Minibinder mutants against sarcosine oxidase subunit gamma

The target is sarcosine oxidase subunit gamma from Rhodobacterales.

Target sequence: MTRYDVTITRLPLRALFEMRGALPGDAGLPPPPAPLRLTQAGDRVLAMTGPARWLLMAPLAQEETLERALPEAVALSDTLTFFAITGLGAGQIMAVASPLDLHASAFPEDGCAFTEAFGIRALVRRLPGGFEIGVDASHADWFAAMLDRVAGCA

Starting binder sequence: MSDRERLFEVYFEAAEELAEFIEENPDLTEEELMEEYNKIAEKLREKLLSPEFEELGVSEELIEKFQRSLYNYMRFEKN

Folding the sequences together gives this model.
């Protein structure tokens, strides 16, 4: 019996690149985001995850093009598995999972941050009606089971 | 059951106890809610520091993270 009204979806693999030091100025990236925020241009998302540290996300089909355009970036595309958690109970699920304050007053619509979820490193951003969470691919099956456990689906 | 799962089960029980209290008491004042939160949060801490979990060496940092999660959960559940 489901305790919360949520849908949990494992998302397709995506192109993922880490950049450090400086952003290239002519690579067709989204505008530079503020710290712990993201910007978007088309289907590309750029987050500033720490001082002089950025993460670019894009559809997997763009990986080769972006790799050539960003020779100093580190390709991480197969290292994270992403889940979408949507529905009226999404906030409750996330609050059980993570110590990060995800209320709208503390985590804005363009918020994007690494945190802990169920004790493992997780990248969190907002989605319409919920949250997107990326975790190390080696933990993905376990993480999905923990989400189901908290949602009451297990 | 892994050690991490054992720790999270203790936390899940605390969250469930708080949720049941809120459901059973729809006319709570914020002061009454905070009082019950503090009781459950302290019980959670005592359990994690008990002989049952001594071999895991549960840190103050981990306890504070669980208590913060429980507080955030309370805010979502009340609203």
């Amino acid at each position: 019996m489901t305790r919360y009204d949520v849908t949990i979806t494992r998302l397709p693999l995506r192109a993922l690149f880490e950049m450090r030091g400086a952003l290239p100025g002519d690579a067709g990236l989204p505008p530079p985001p503020a710290p712990l925020r993201l910007t978007q241009a088309g289907d590309r998302v750029l987050a500033m995850t720490g001082p002089a540290r950025w993460l670019l996300m894009a559809p997997l089909a763009q990986e080769e093009t972006l790799e050539r355009a960003l020779p100093e970036a580190v390709a991480l595309s197969d290292t994270l598995t992403f889940f979408a958690i949507t529905g009226l109970g999404a906030g409750q699920i996330m609050a059980v999972a993570s110590p990060l304050d995800l209320h709208a007053s503390a985590f804005p619509e363009d918020g994007c941050a690494f945190t802990e979820a169920f004790g493992i490193r997780a990248l969190v951003r907002r989605l319409p009606g919920g949250f997107e969470i990326g975790v190390d691919a080696s933990h993905a099956d376990w993480f999905a089971a923990m989400l189901d456990r908290v949602a009451g689906c297990a | 059951m892994s050690d991490r799962e054992r720790l999270f089960e203790v936390y899940f029980e605390a969250a469930e106890e708080l949720a049941e209290f809120i459901e059973e008491n729809p006319d709570l004042t914020e002061e009454e809610l905070m009082e019950e939160y503090n009781k459950i949060a302290e019980k959670l801490r005592e359990k994690l520091l008990s002989p049952e979990f001594e071999e895991l060496g549960v840190s103050e940092e981990l306890i504070e993270k669980f208590q913060r999660s429980l507080y955030n959960y309370m805010r979502f559940e009340k609203n």

All structures and effects on binding here are computed, and none has been tested by experiment.

Mutant 1. Predicted affinity annotation (E to D at position 5): a decline from the starting design. In binder helix 1, E5 hydrogen-bonds to target W142. D keeps the charge on a side chain one carbon shorter, so reach may matter in this background, but the mutant has no reliable placement on the target to confirm it. E5 stays.

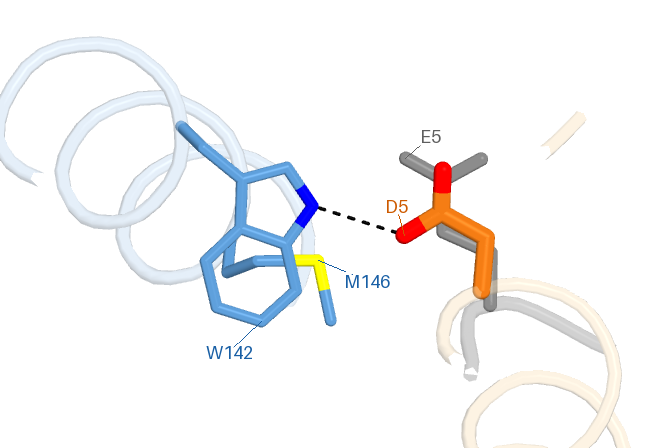
E to D at binder position 5 beside target W142 and M146, with the old side chain gray, the new one orange and target residues blue. These views use one predicted model apiece and draw its polar contacts as dashes; only those that persist from model to model count as bonds in the text.

Mutant 2. The short version for S to R at position 69: likely worse binding. S69, in helix 3, hydrogen-bonds to the backbone of target S98. The mutant's pose is uncertain. A small hydroxyl suits a close approach to a backbone, and the long, charged R probably does not fit the same space. S69 stays.

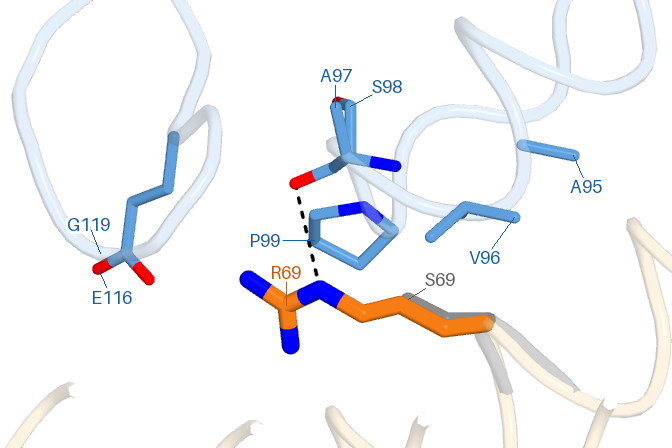
S to R at position 69, with target residues including S98, P99 and E116.

Mutant 3. Entry for E to K at position 23: relative to the starting design, predicted binding improves greatly. Neither residue at this helix 1 position makes a lasting contact with the target, so the contacts do not explain the gain. Reversing a charge on this acidic binder could alter its own stability or its long-range electrostatics, though that is conjecture. The K23 mutant becomes the current lead.

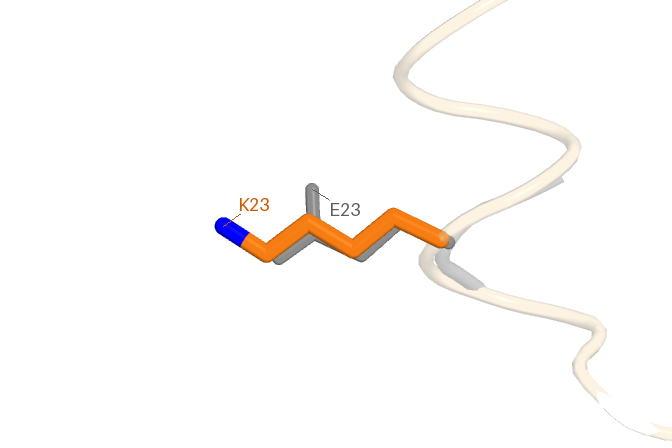
E to K at position 23, with no target residue near enough to draw.

Mutant 4. Our model estimates that R to W at position 68 sharply diminishes binding. R68 in helix 3 rests against target P99, while the mutant cannot be placed with confidence. The flexible stem of R can settle along a proline ring, and a broad, rigid indole may be unable to follow it. The current lead keeps R68.

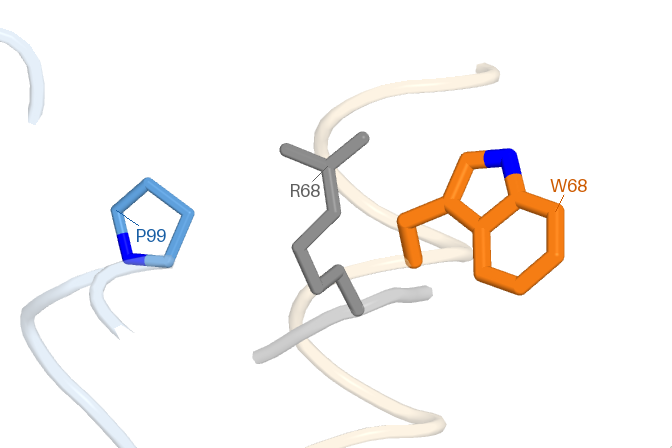
R to W at position 68, next to target P99.

Mutant 5. Under A to L at position 19, predicted affinity goes down steeply. A19 in helix 1 only grazes target T2, and the L19 mutant has no dependable pose. Light contact need not mean an empty pocket: the larger side chain may crowd the target's N-terminus or disturb the binder's own packing. A19 stays.

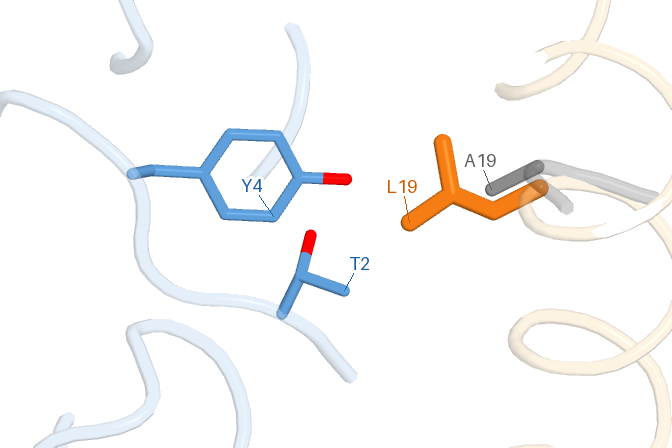
A to L at position 19, near target T2 and Y4.

Mutant 6. Predicted affinity annotation (R to G at position 4): a large decline from the current lead. Binder R4, early in helix 1, hydrogen-bonds to the backbone of target G119 and lies against W142. The mutant's placement is unresolved. G has no side chain for either job and also tends to loosen helices, so both effects may contribute. R4 stays.

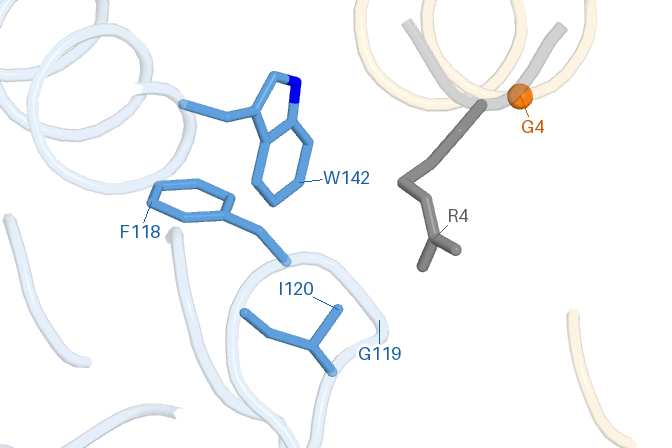
R to G at position 4, with target F118, G119, I120 and W142.

Mutant 7. The short version for E to I at position 16: likely worse binding. E16 in helix 1 packs against target M1 and hydrogen-bonds to the T2 backbone, whereas I16 holds no steady contact. Binder R4 also loses its bond to target G119, and new packing of binder E77 on target Q92 evidently fails to compensate. This site seems to need a polar tip that can engage the backbone. E16 stays.

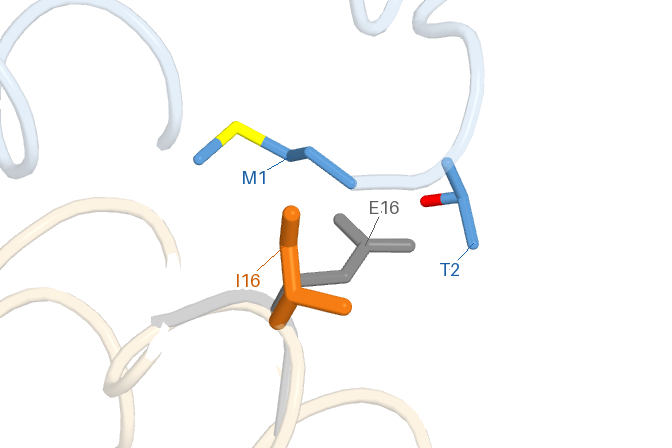
E to I at position 16, beside target M1 and T2.

Mutant 8. Entry for Y to S at position 73: relative to the current lead, predicted binding deteriorates badly. Y73 in helix 3 packs against target Y4, Q92 and V96 and hydrogen-bonds to that Y4. S73 merely brushes target A95 and V96. The backbone of binder F76 gains a bond to target Q92, and binder E5 stops packing on target W142. Removing the ring probably leaves a gap that a small hydroxyl cannot fill. The change is dropped.

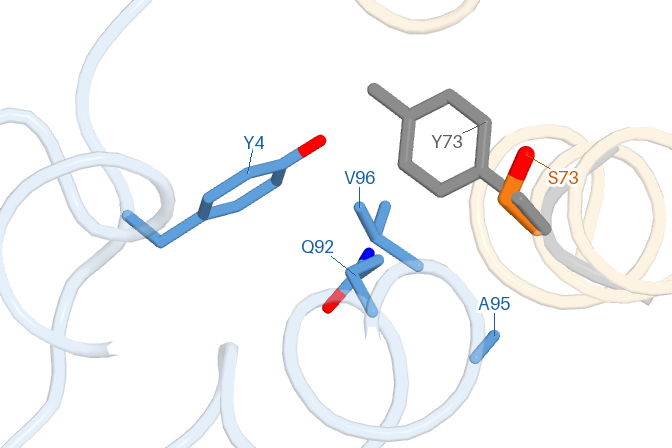
Y to S at position 73, among target Y4, Q92, A95 and V96.

Mutant 9. Our model estimates that F to M at position 76 greatly diminishes binding. F76 in helix 3 nestles among target G91, Q92, A95, L102 and H103. No trustworthy pose emerges with M76. M is hydrophobic too, but its narrow, flexible chain presumably covers this patch less well than a flat ring. F76 stays.

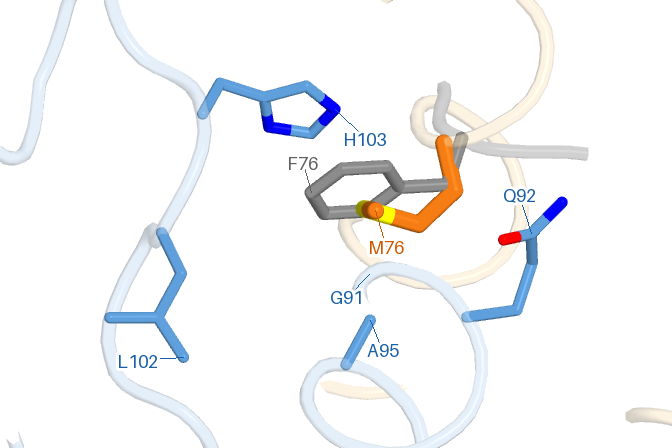
F to M at position 76, overlaid on the earlier design's pose, with target G91, Q92, A95, L102 and H103.

Mutant 10. Under R to I at position 68, predicted affinity goes down. I68 still packs against target P99, as R68 does, but binder K65, a helical turn away, loses its own contact with that proline. Taken with the W mutant, this suggests that hydrophobic contact alone is insufficient, and that the length, flexibility or charge of R matters. R68 stays.

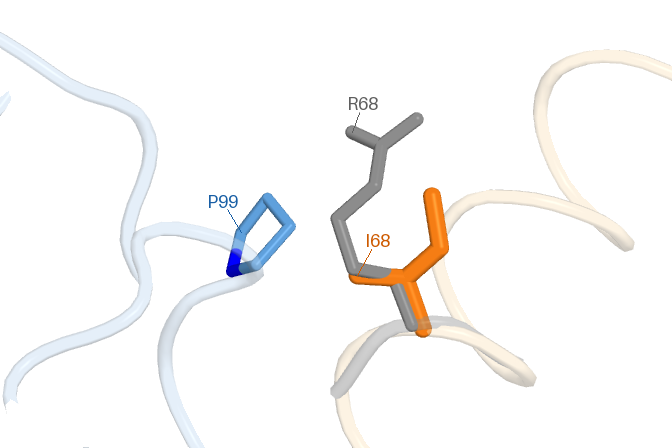
R to I at position 68, next to target P99.

Mutant 11. Predicted affinity annotation (Y to F at position 73): an improvement over the current lead. F73 gives up the hydrogen bond to target Y4 but keeps the packing on Y4, Q92 and V96. Binder E77 now packs on target Y4 as well, while binder E5 loses its packing on target W142. The ring appears to be the useful part of Y, and its hydroxyl may cost more to bury than the bond repays. F73 joins K23 in the current lead.

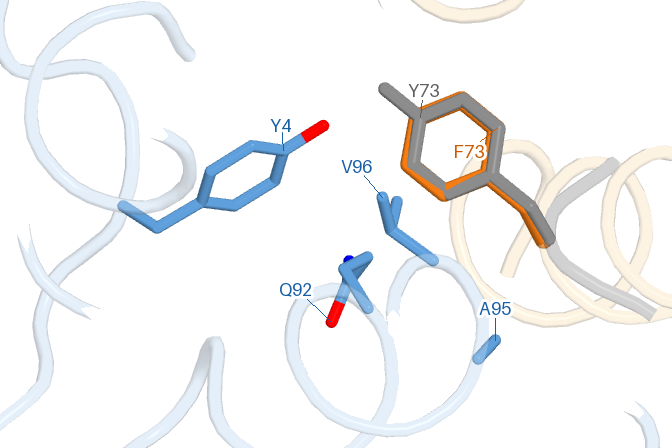
Y to F at position 73, among target Y4, Q92, A95 and V96.

Mutant 12. The short version for F to H at position 73: likely much worse binding. H73 restores a hydrogen bond to target Y4 and still touches Q92 and V96, but no longer packs against Y4. Across Y, S, F and H, the results seem to follow coverage by a large hydrophobic ring more than hydrogen bonding. F73 stays.

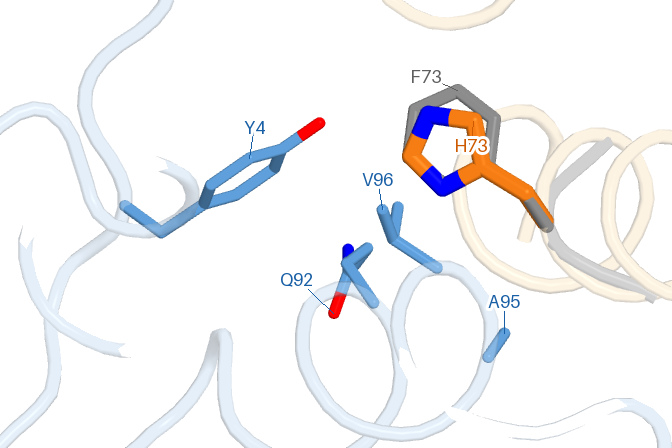
F to H at position 73, with target Y4, Q92, A95 and V96.

Mutant 13. Entry for F to E at position 76: relative to the current lead, predicted binding deteriorates severely. Here F76 has its packing from target G91 through H103 described earlier, plus a hydrogen bond from its own backbone to H103. The mutant's position on the target is unclear. A carboxylate is costly to strip of water and probably suits this largely nonpolar patch poorly. F76 stays.

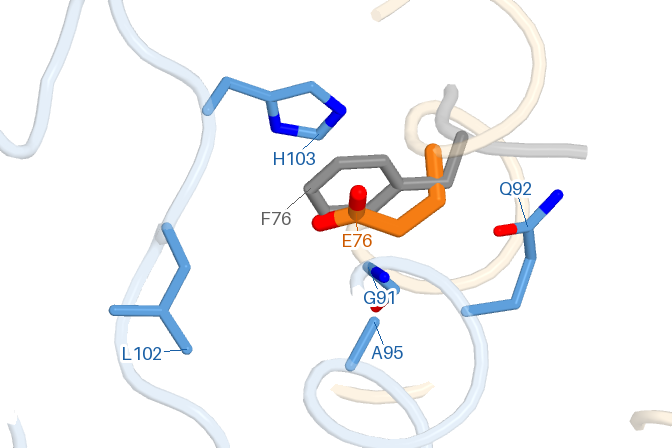
F to E at position 76, laid onto the earlier design's pose, with target G91, Q92, A95, L102 and H103.

Mutant 14. Our model estimates that F to L at position 76 strongly diminishes binding. The F76 ring spans the target's helix at G91, Q92 and A95 and its loop at L102 and H103, whereas the L76 mutant finds no convincing pose. L is nonpolar but shorter and branched. As with M, the inference is that shape and size matter alongside hydrophobicity. F76 stays.

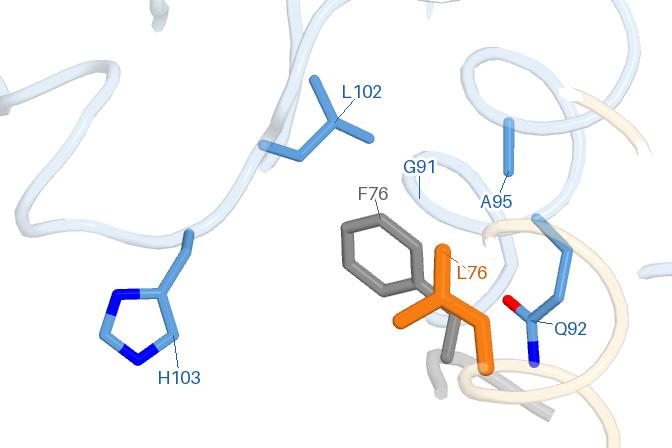
F to L at position 76, among target G91, Q92, A95, L102 and H103.

Mutant 15. Under A to V at position 15, predicted affinity goes up. A15 in helix 1 makes no sustained target contact. V15 reaches target V96, and neighboring binder E16 gains packing on target M1. The added methyl groups plausibly fill a small gap beside V96, which binder Y11, F12 and F73 also contact. V15 joins K23 and F73 in the current lead.

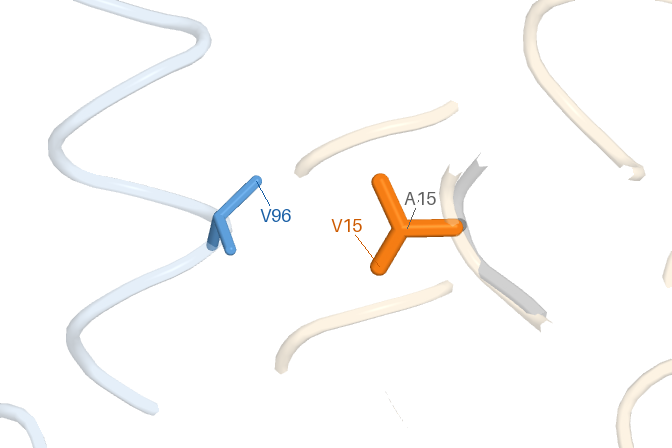
A to V at position 15, beside target V96.

Mutant 16. Predicted affinity annotation (E to D at position 5, now in the current lead): no real departure. D5 hydrogen-bonds to target W142 just as E5 does. Binder F8 gains packing on W142, while binder N72 loses its packing on target D101. The same change is unfavorable in mutant 1, so any cost of the shorter acid seems to depend on the rest of the binder. E5 stays.

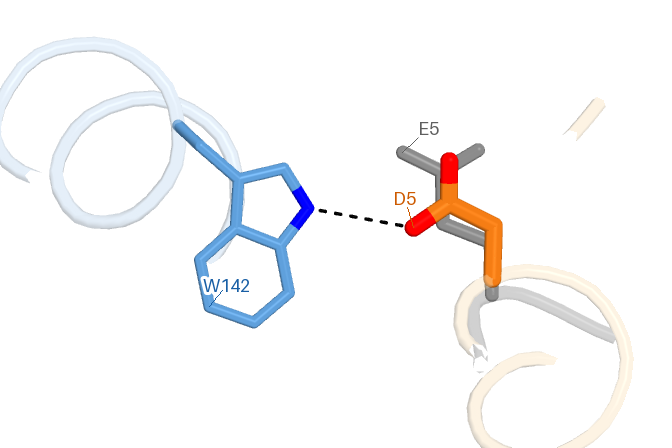
E to D at position 5, beside target W142.

Mutant 17. The short version for F to H at position 76: likely far worse binding. H76 keeps contact with target G91, Q92 and H103 but loses A95 and L102. Binder E16 and N72 also stop packing on target M1 and D101, respectively, and binder E77 loses a hydrogen bond to target Q92. The smaller, polar ring misses the aliphatic part of the patch, suggesting that flatness alone is not enough. F76 stays.

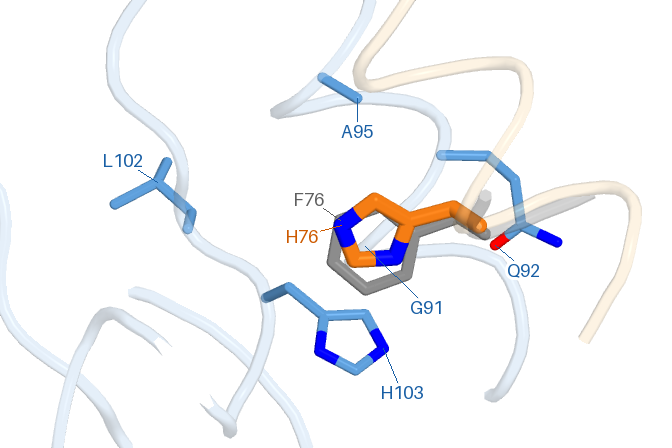
F to H at position 76, with target G91, Q92, A95, L102 and H103.

Mutant 18. Entry for F to D at position 12: relative to the current lead, predicted binding deteriorates sharply. F12 in helix 1 packs among target M1, V96, F118, M146, R149 and V150. The mutant cannot be reliably positioned. D removes the ring and would put a charge in mostly hydrophobic surroundings, which the nearby target R149 apparently cannot offset. F12 stays.

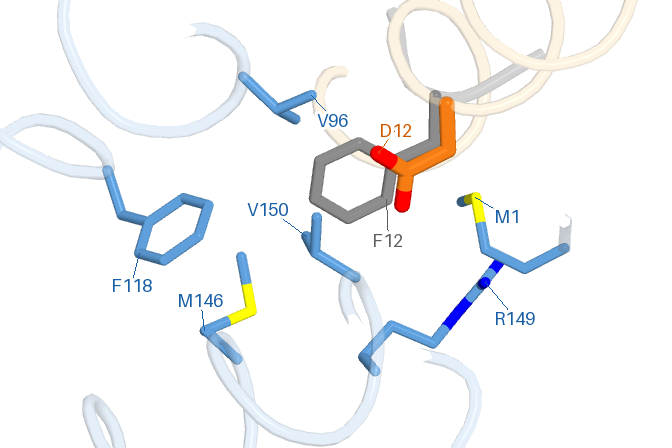
F to D at position 12, overlaid on the earlier design's pose, with target M1, V96, F118, M146, R149 and V150.

The best design overall is mutant 15, carrying E to K at position 23, Y to F at position 73 and A to V at position 15. It is predicted to bind far better than the start, with a confidently modeled interface.

Final binder sequence: MSDRERLFEVYFEAVEELAEFIKENPDLTEEELMEEYNKIAEKLREKLLSPEFEELGVSEELIEKFQRSLYNFMRFEKN

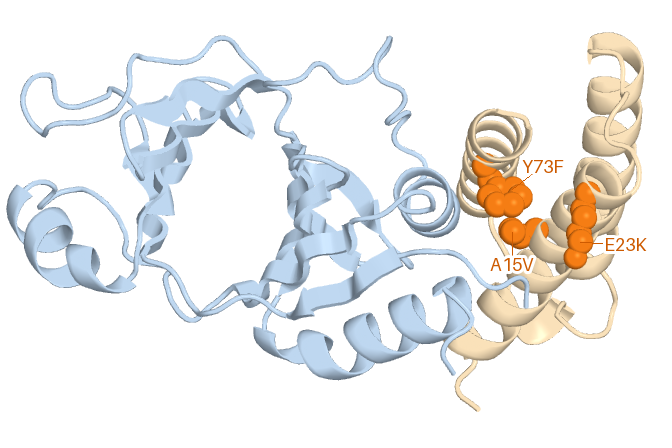
The whole final complex, with the target pale blue, the binder pale orange and side chains that differ from the start as orange spheres.

For this target, the predictions favor large, nonpolar rings at three binder positions: F12 in the hydrophobic patch around target F118 and M146, F73 against target Y4, Q92 and V96, and F76 between target A95 and L102. Smaller or polar replacements fare badly, and at 76 even M and L fall far short. A modest hydrophobic side chain, V15, adds to the packing on target V96.

Around these, the predictions favor polar side chains that reach the target's backbone: binder R4 to F118 and G119, E16 to T2, and a small S69 to S98. They also favor a flexible R68 along target P99, an acid at binder position 5 for target W142, and K at 23, for reasons the contacts leave open. The modeled salt bridges from binder E9, K65 and R75 to target R149, E116 and D101, respectively, are not probed by any mutant. Changes to avoid, on these predictions, are added bulk at 19 or 69, W or I at 68, G at 4, I at 16, and trading ring packing for a hydrogen bond at 73.